# Tuning a nanobody against a nucleotidyltransferase domain protein

The target is a polymerase beta nucleotidyltransferase domain-containing protein from Pseudomonadota, possibly just one domain of it.

Target sequence: MELQLVRDVFESEPDLELAILIGSRQRGTATPASDWDFAIQWARYLGFAETLAATERLRHRLAKGLDVAPARIDLIDLAAARLAIRAVVAEEGRLLKGDGTRAWSHFLTRTWRELEDWAWESEHAA

Starting nanobody: EVQLVESGGGLVQAGGSLRLSCAASGFTVSGKTATWYRQAPGKEREWVAAIYAGDVTAYADSVKGRFTISRDNSKNTVYLQMNSLKPEDTAVYYCNVITTTSSLELENYWGQGTQVTVSS

The site was mostly helical, spanning target residues R82 to E91 and W112 to E123. It mixed hydrophobic side chains, including W112, L115, W118 and W120, with the acidic E91, E116 and E123. The nanobody met it with its CDR loops and part of its framework.

All structures and effects here were computed by structure prediction, not measured. Numbering is sequential along each chain, rather than an antibody scheme. Target residues are always labelled as such, and all others belong to the nanobody.

## Mutant 1: Y52->K, A53->G, V56->F

Changing Y52->K, A53->G and V56->F in CDR2 weakened predicted binding relative to the starting design. Y52 had rested against target W112 and E116, hydrogen bonding to the latter, and lysine replaced that bond with a salt bridge. G53 lost alanine's light contact with target A90 and E91, while F56 met target W112 as valine had. The salt bridge may not have repaid the lost packing.

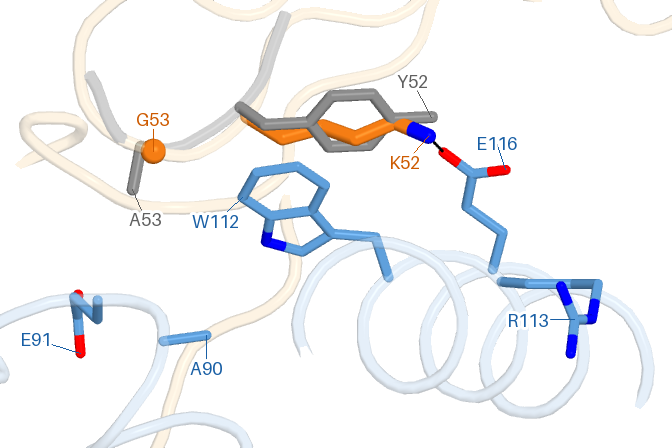
Y52->K and A53->G near target A90, E91, W112 and E116, with old side chains gray, new ones orange and target residues blue. The close-ups each come from a single predicted structure, whose polar contacts are dashed; some don't hold up in repeat predictions, and the text doesn't count them.

## Mutant 2: G31->S

With G31->S in CDR1, predicted affinity increased. Glycine had only grazed target E91, whereas serine settled against it, although neighboring K32 lost its salt bridge to that glutamate. A small polar side chain seemed to suit this acidic spot. This became the running best.

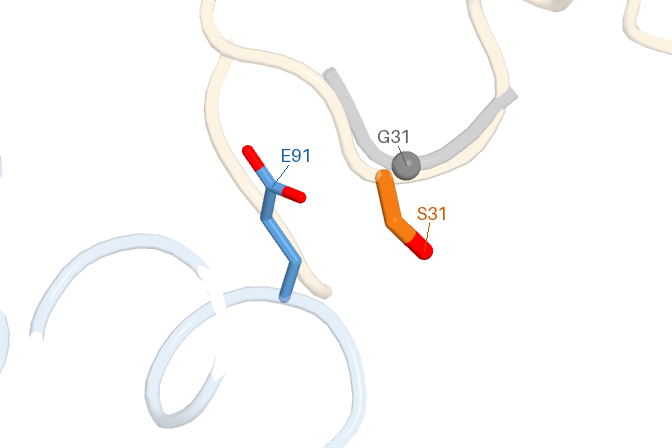
G31->S beside target E91.

## Mutant 3: S31->R, T35->N, T100->F

Combining S31->R and T35->N in CDR1 with T100->F in CDR3 gave weaker predicted binding than the running best. R31 hydrogen bonded to the backbone of target E91, N35 bonded to target E116, and F100 reached beyond target V88 to E91. K32 also regained its salt bridge. However, framework W47 lost its hydrogen bond and packing with target E116, a possible cost of those gains.

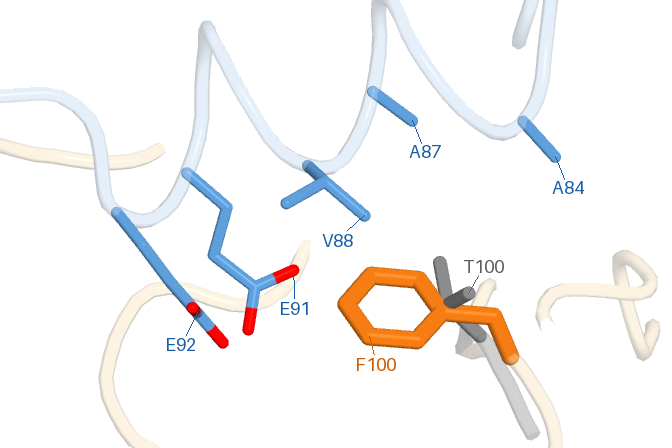
T100->F near target A84, A87, V88 and E91.

## Mutant 4: A53->G

On its own, A53->G lowered predicted affinity. Alanine had lightly touched target A90, E91 and W112, but glycine reached only W112, and W47 stopped packing against target E116. The methyl group may fill a small gap or steady CDR2, which glycine would leave more flexible.

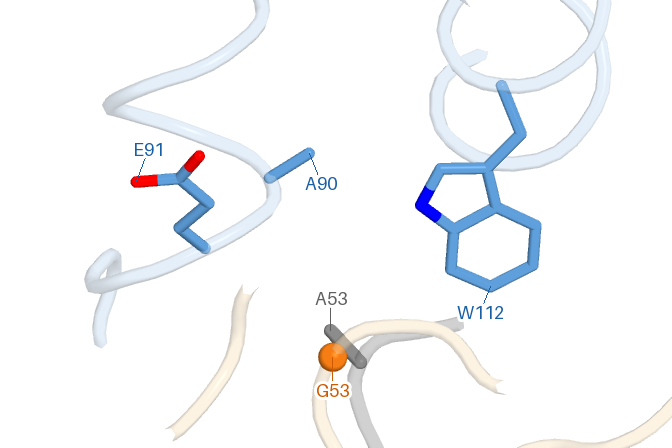
A53->G near target A90, E91 and W112.

## Mutant 5: S31->G, A53->G, T101->D

Predicted binding after S31->G, A53->G and T101->D was weaker. Both glycines gave up contact around target E91, and each had already fared worse than the residue it replaced. Position 101 in CDR3 had no consistent target contact before or after, leaving its role unclear.

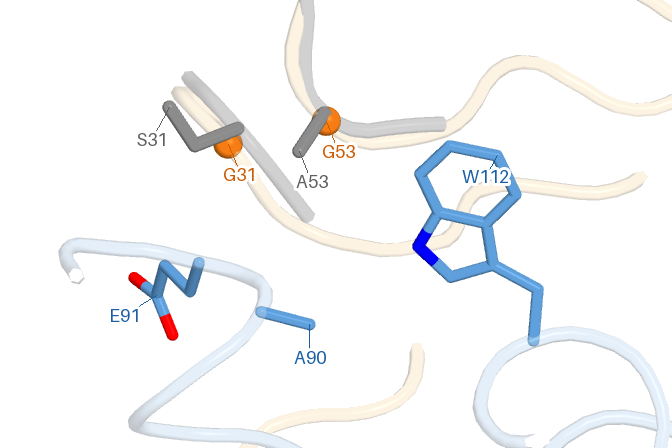
A53->G and S31->G near target A90, E91 and W112.

## Mutant 6: L106->T, N108->G

The CDR3 pair L106->T and N108->G sharply decreased predicted affinity. L106 had nestled among target L83, A84, L115 and W118, but the shorter, more polar threonine reached neither leucine. G108 lost target A119 and only skimmed W118, while W47 let go of target E116. Underfilling the hydrophobic patch was a plausible cause, though neither change was isolated.

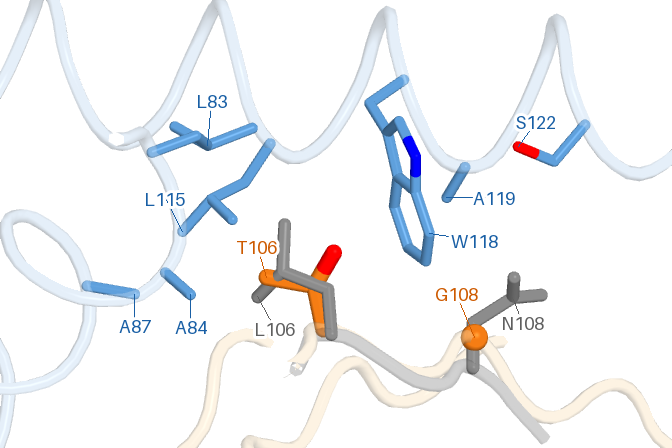
L106->T and N108->G near target L83, A84, L115, W118 and A119.

## Mutant 7: S31->L, A53->D

Together, S31->L and A53->D made predicted binding much weaker. Leucine did not maintain serine's contact with target E91. D53 kept alanine's light contacts but placed a negative charge near that same glutamate, so repulsion may have contributed.

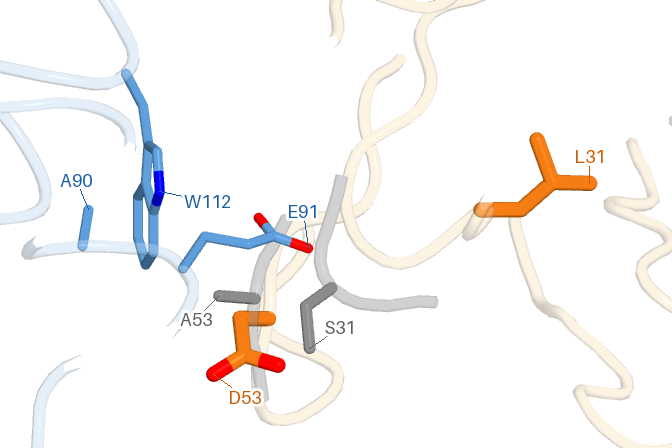
A53->D and S31->L near target A90, E91 and W112.

## Mutant 8: S31->D, T35->Q, E105->K

With S31->D, T35->Q and E105->K, predicted affinity fell steeply. D31 still lay against target E91, now pairing like charges. Q35 only brushed target E116 and A119, and W47 lost its hold on E116. In CDR3, K105 dropped a faint contact with target R82, also a like charge. Poor electrostatics could explain the decline.

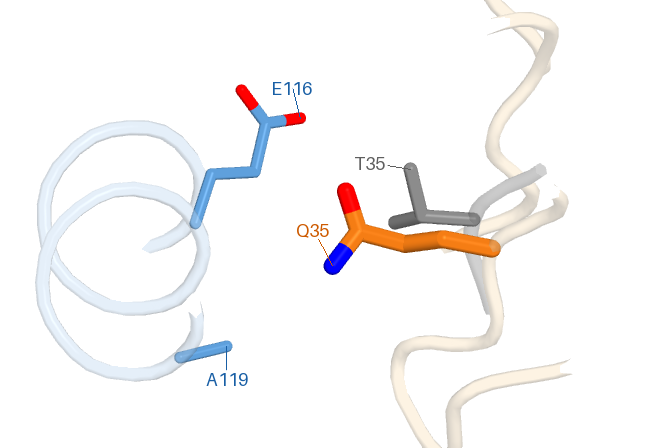
T35->Q near target E116 and A119.

## Mutant 9: S31->G, N108->G

Pairing S31->G with N108->G left predicted binding about the same, so the running best stood. Contact thinned at target E91, W118 and A119, and W47 packed less against target E116. The contacts do not explain why this cost so little, but the result pointed to L106->T as the likelier problem in mutant 6.

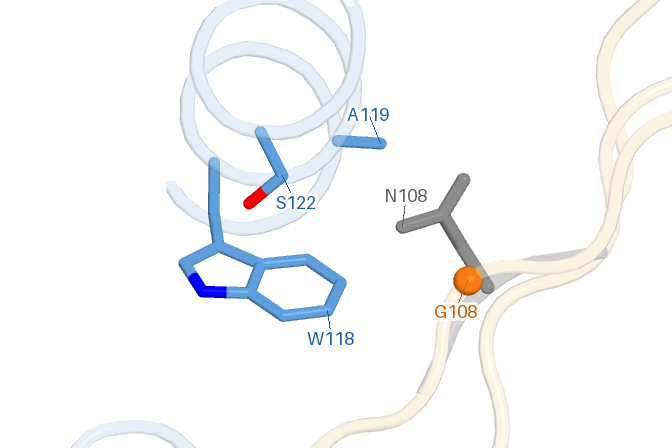
N108->G near target W118, A119 and S122.

## Mutant 10: Y52->F, I98->Y

After Y52->F and the CDR3 change I98->Y, predicted binding was far weaker. The complex could not be modelled reliably, so its contacts are unknown. Phenylalanine lacks the hydroxyl that probably bonded to target E116, and tyrosine may be too bulky for isoleucine's place against target L115, W118 and A119.

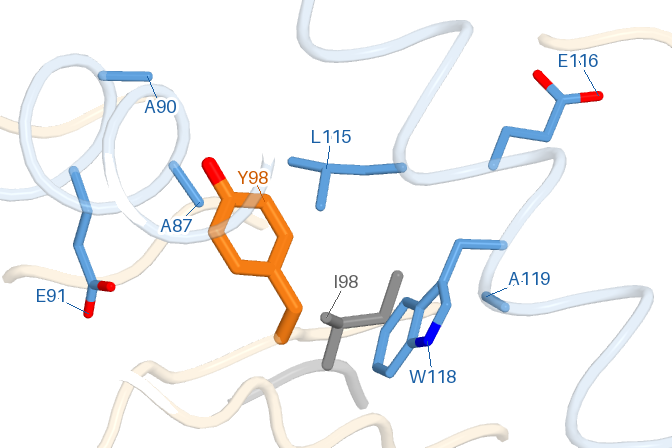
I98->Y near target L115, E116, W118 and A119.

## Mutant 11: T33->W, I98->A

The CDR1 change T33->W, together with I98->A, greatly reduced predicted affinity. Again, no trustworthy pose emerged. T33 had sat just within reach of target W112, L115 and E116, where a rigid tryptophan might not fit. Alanine would also remove most of the hydrophobic surface of I98.

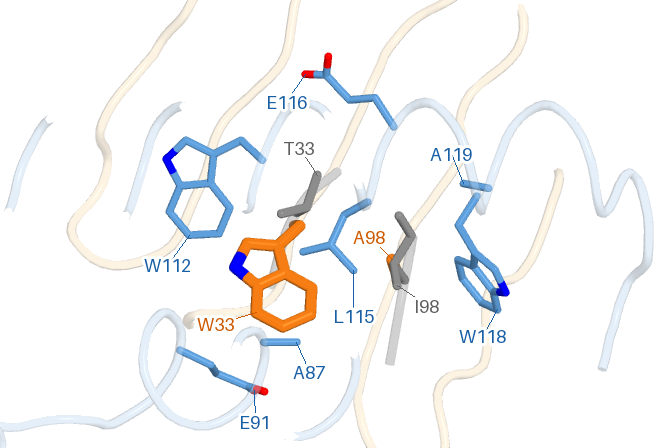
T33->W and I98->A near target W112, L115, E116 and W118.

## Mutant 12: I98->L, E105->G

Introducing I98->L and E105->G left predicted binding much weaker. Leucine retained target L115 and W118 but lost A119, and G105 lost the faint contact with target R82. T100 gained contact with target A87 and a hydrogen bond to E91. These modest shifts hardly explain the drop, though isoleucine's branching or the stiffness of CDR3 may matter.

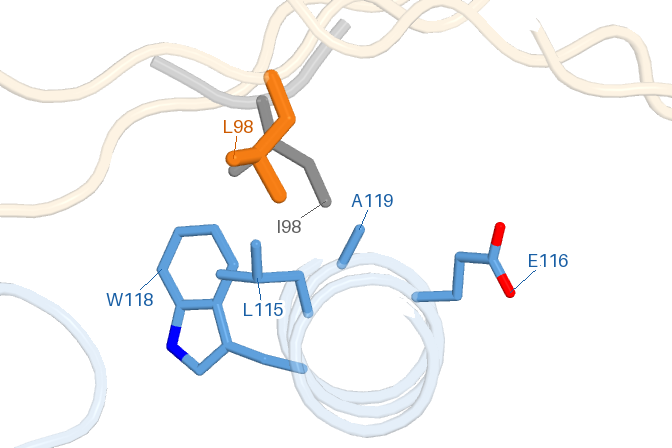
I98->L near target L115, W118 and A119.

## Mutant 13: N108->H

With N108->H, predicted affinity was essentially unchanged, and the change was not kept. Histidine preserved asparagine's contacts with target W118 and A119 and extended to S122 and E123. Covering more of this edge of the site apparently added little.

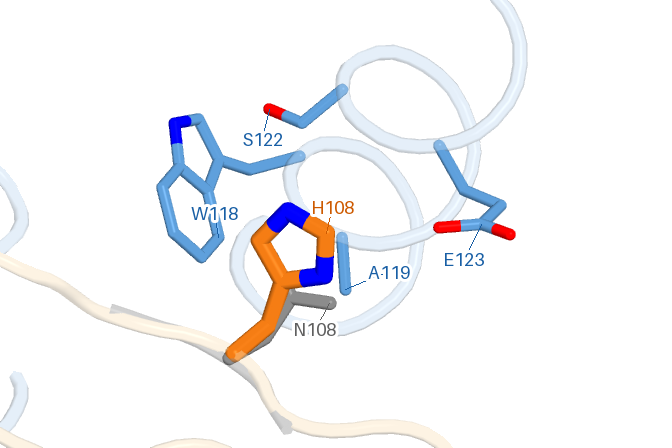
N108->H near target W118, A119, S122 and E123.

## Mutant 14: Y52->R, N108->R

Making both Y52->R and N108->R weakened predicted binding severely. The nanobody's placement became too uncertain to assign contacts. Since position 108 had tolerated glycine and histidine, losing the tyrosine beside target W112 and E116 was the likelier cause.

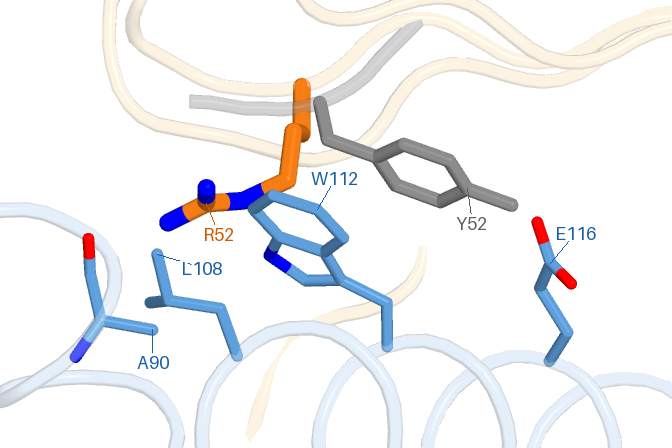
Y52->R near target W112 and E116, with the mutant overlaid on the earlier design's pose.

## Mutant 15: T100->V, N108->G

With T100->V and N108->G, predicted binding grew stronger. Valine lay against target V88 as threonine had, but with a methyl replacing the hydroxyl, which probably suited that nonpolar neighbor. G108 again had little target contact, while framework W110 gained contact with target A119. Either change could have helped, and both entered the running best.

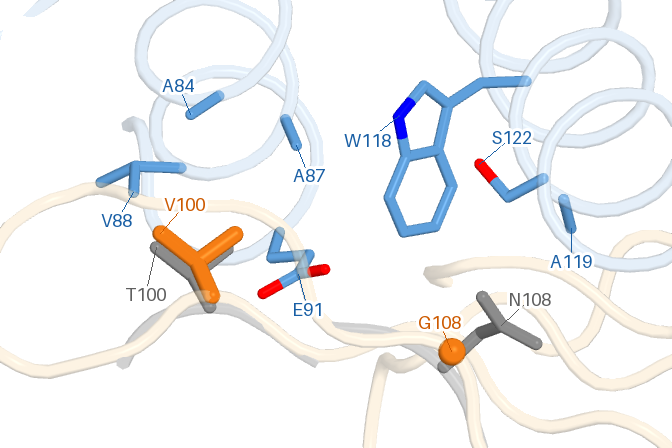
T100->V and N108->G near target V88, W118 and A119.

## Mutant 16: A53->R, V100->L, L106->I

Under A53->R, V100->L and L106->I, predicted affinity decreased markedly. The pose shifted, with R53 hydrogen bonding to the backbone of target A90, E91 and G93. L100 traded target V88 for A87, and I106 lost target L83 and A84. T33 and T35 gained hydrogen bonds, but Y37 left target W120 and W47 left target E116. The new polar contacts seemingly could not replace the original fit.

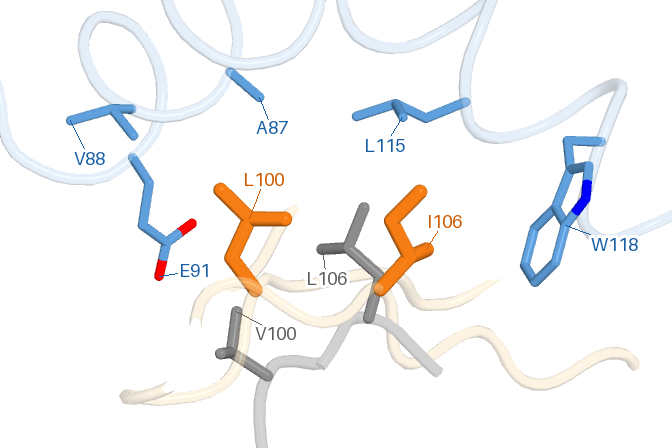
L106->I and V100->L near target A87, V88, L115 and W118, with the old nanobody overlaid on the new pose.

## Mutant 17: T33->R, G54->Y, A58->T

Combining T33->R with the CDR2 changes G54->Y and A58->T increased predicted affinity. Where threonine had made only glancing contact, R33 formed a salt bridge with target E116. Y54 reached target W104 and L108, hydrophobic surface that glycine had left unused, while position 58 still made no lasting contact.

T35 gained a hydrogen bond to target E116 and V100 reached target A84, although contacts with target A119 and W120 thinned. R33 and Y54 were plausible contributors, but neither was isolated. All three changes were kept.

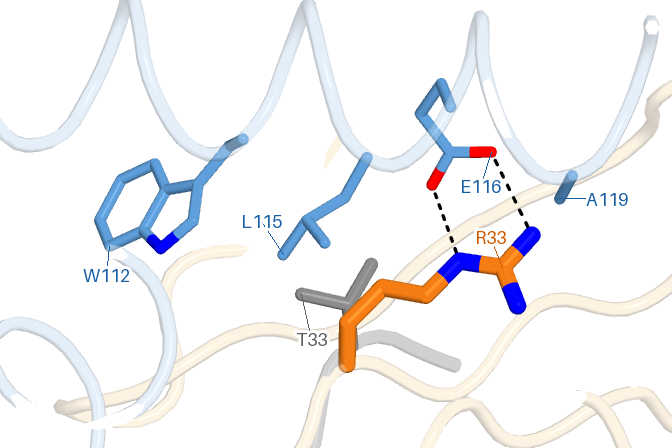
T33->R near target W112, L115 and E116.

## What this target wants

Mutant 17 was the overall best, with a confidently modelled interface and far stronger predicted binding than the start. It carried G31->S, T33->R, G54->Y, A58->T, T100->V and N108->G.

Final nanobody: EVQLVESGGGLVQAGGSLRLSCAASGFTVSSKRATWYRQAPGKEREWVAAIYAYDVTTYADSVKGRFTISRDNSKNTVYLQMNSLKPEDTAVYYCNVITVTSSLELEGYWGQGTQVTVSS

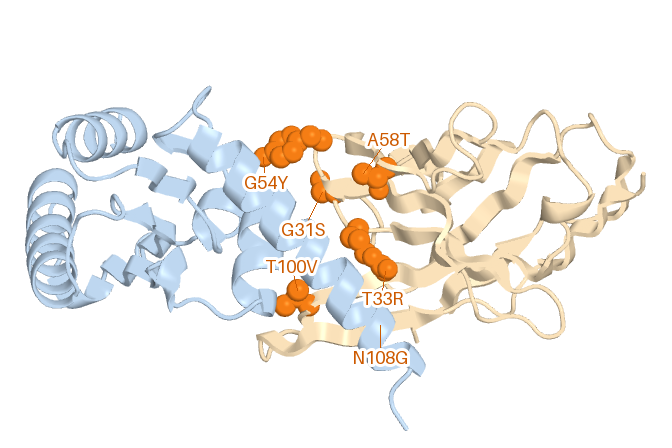
The final complex, with the target pale blue, the nanobody pale orange and side chains that differ from the start as orange spheres.

The predictions favor closely fitted aliphatic side chains in CDR3: I98 against target L115 and W118, V100 against target A84 and V88, and L106 against target L83, A84, L115 and W118. They also favor aromatics in CDR2, with Y52 against target W112 and Y54 against target W104 and L108.

Target E116 appears to want hydrogen bond donors and a positive charge, supplied by T35, W47, Y52 and R33. Near target E91, the small S31 and A53 fared best. In the framework, Y37 covered target W120, while R45 and W110 met target E123. Position 108 was comparatively forgiving.

The predictions argue against glycine at 53, acidic residues near target E91, and replacing Y52, I98 or L106, even conservatively. Except for the glycine, these warnings rest on combined changes, so individual blame remains uncertain.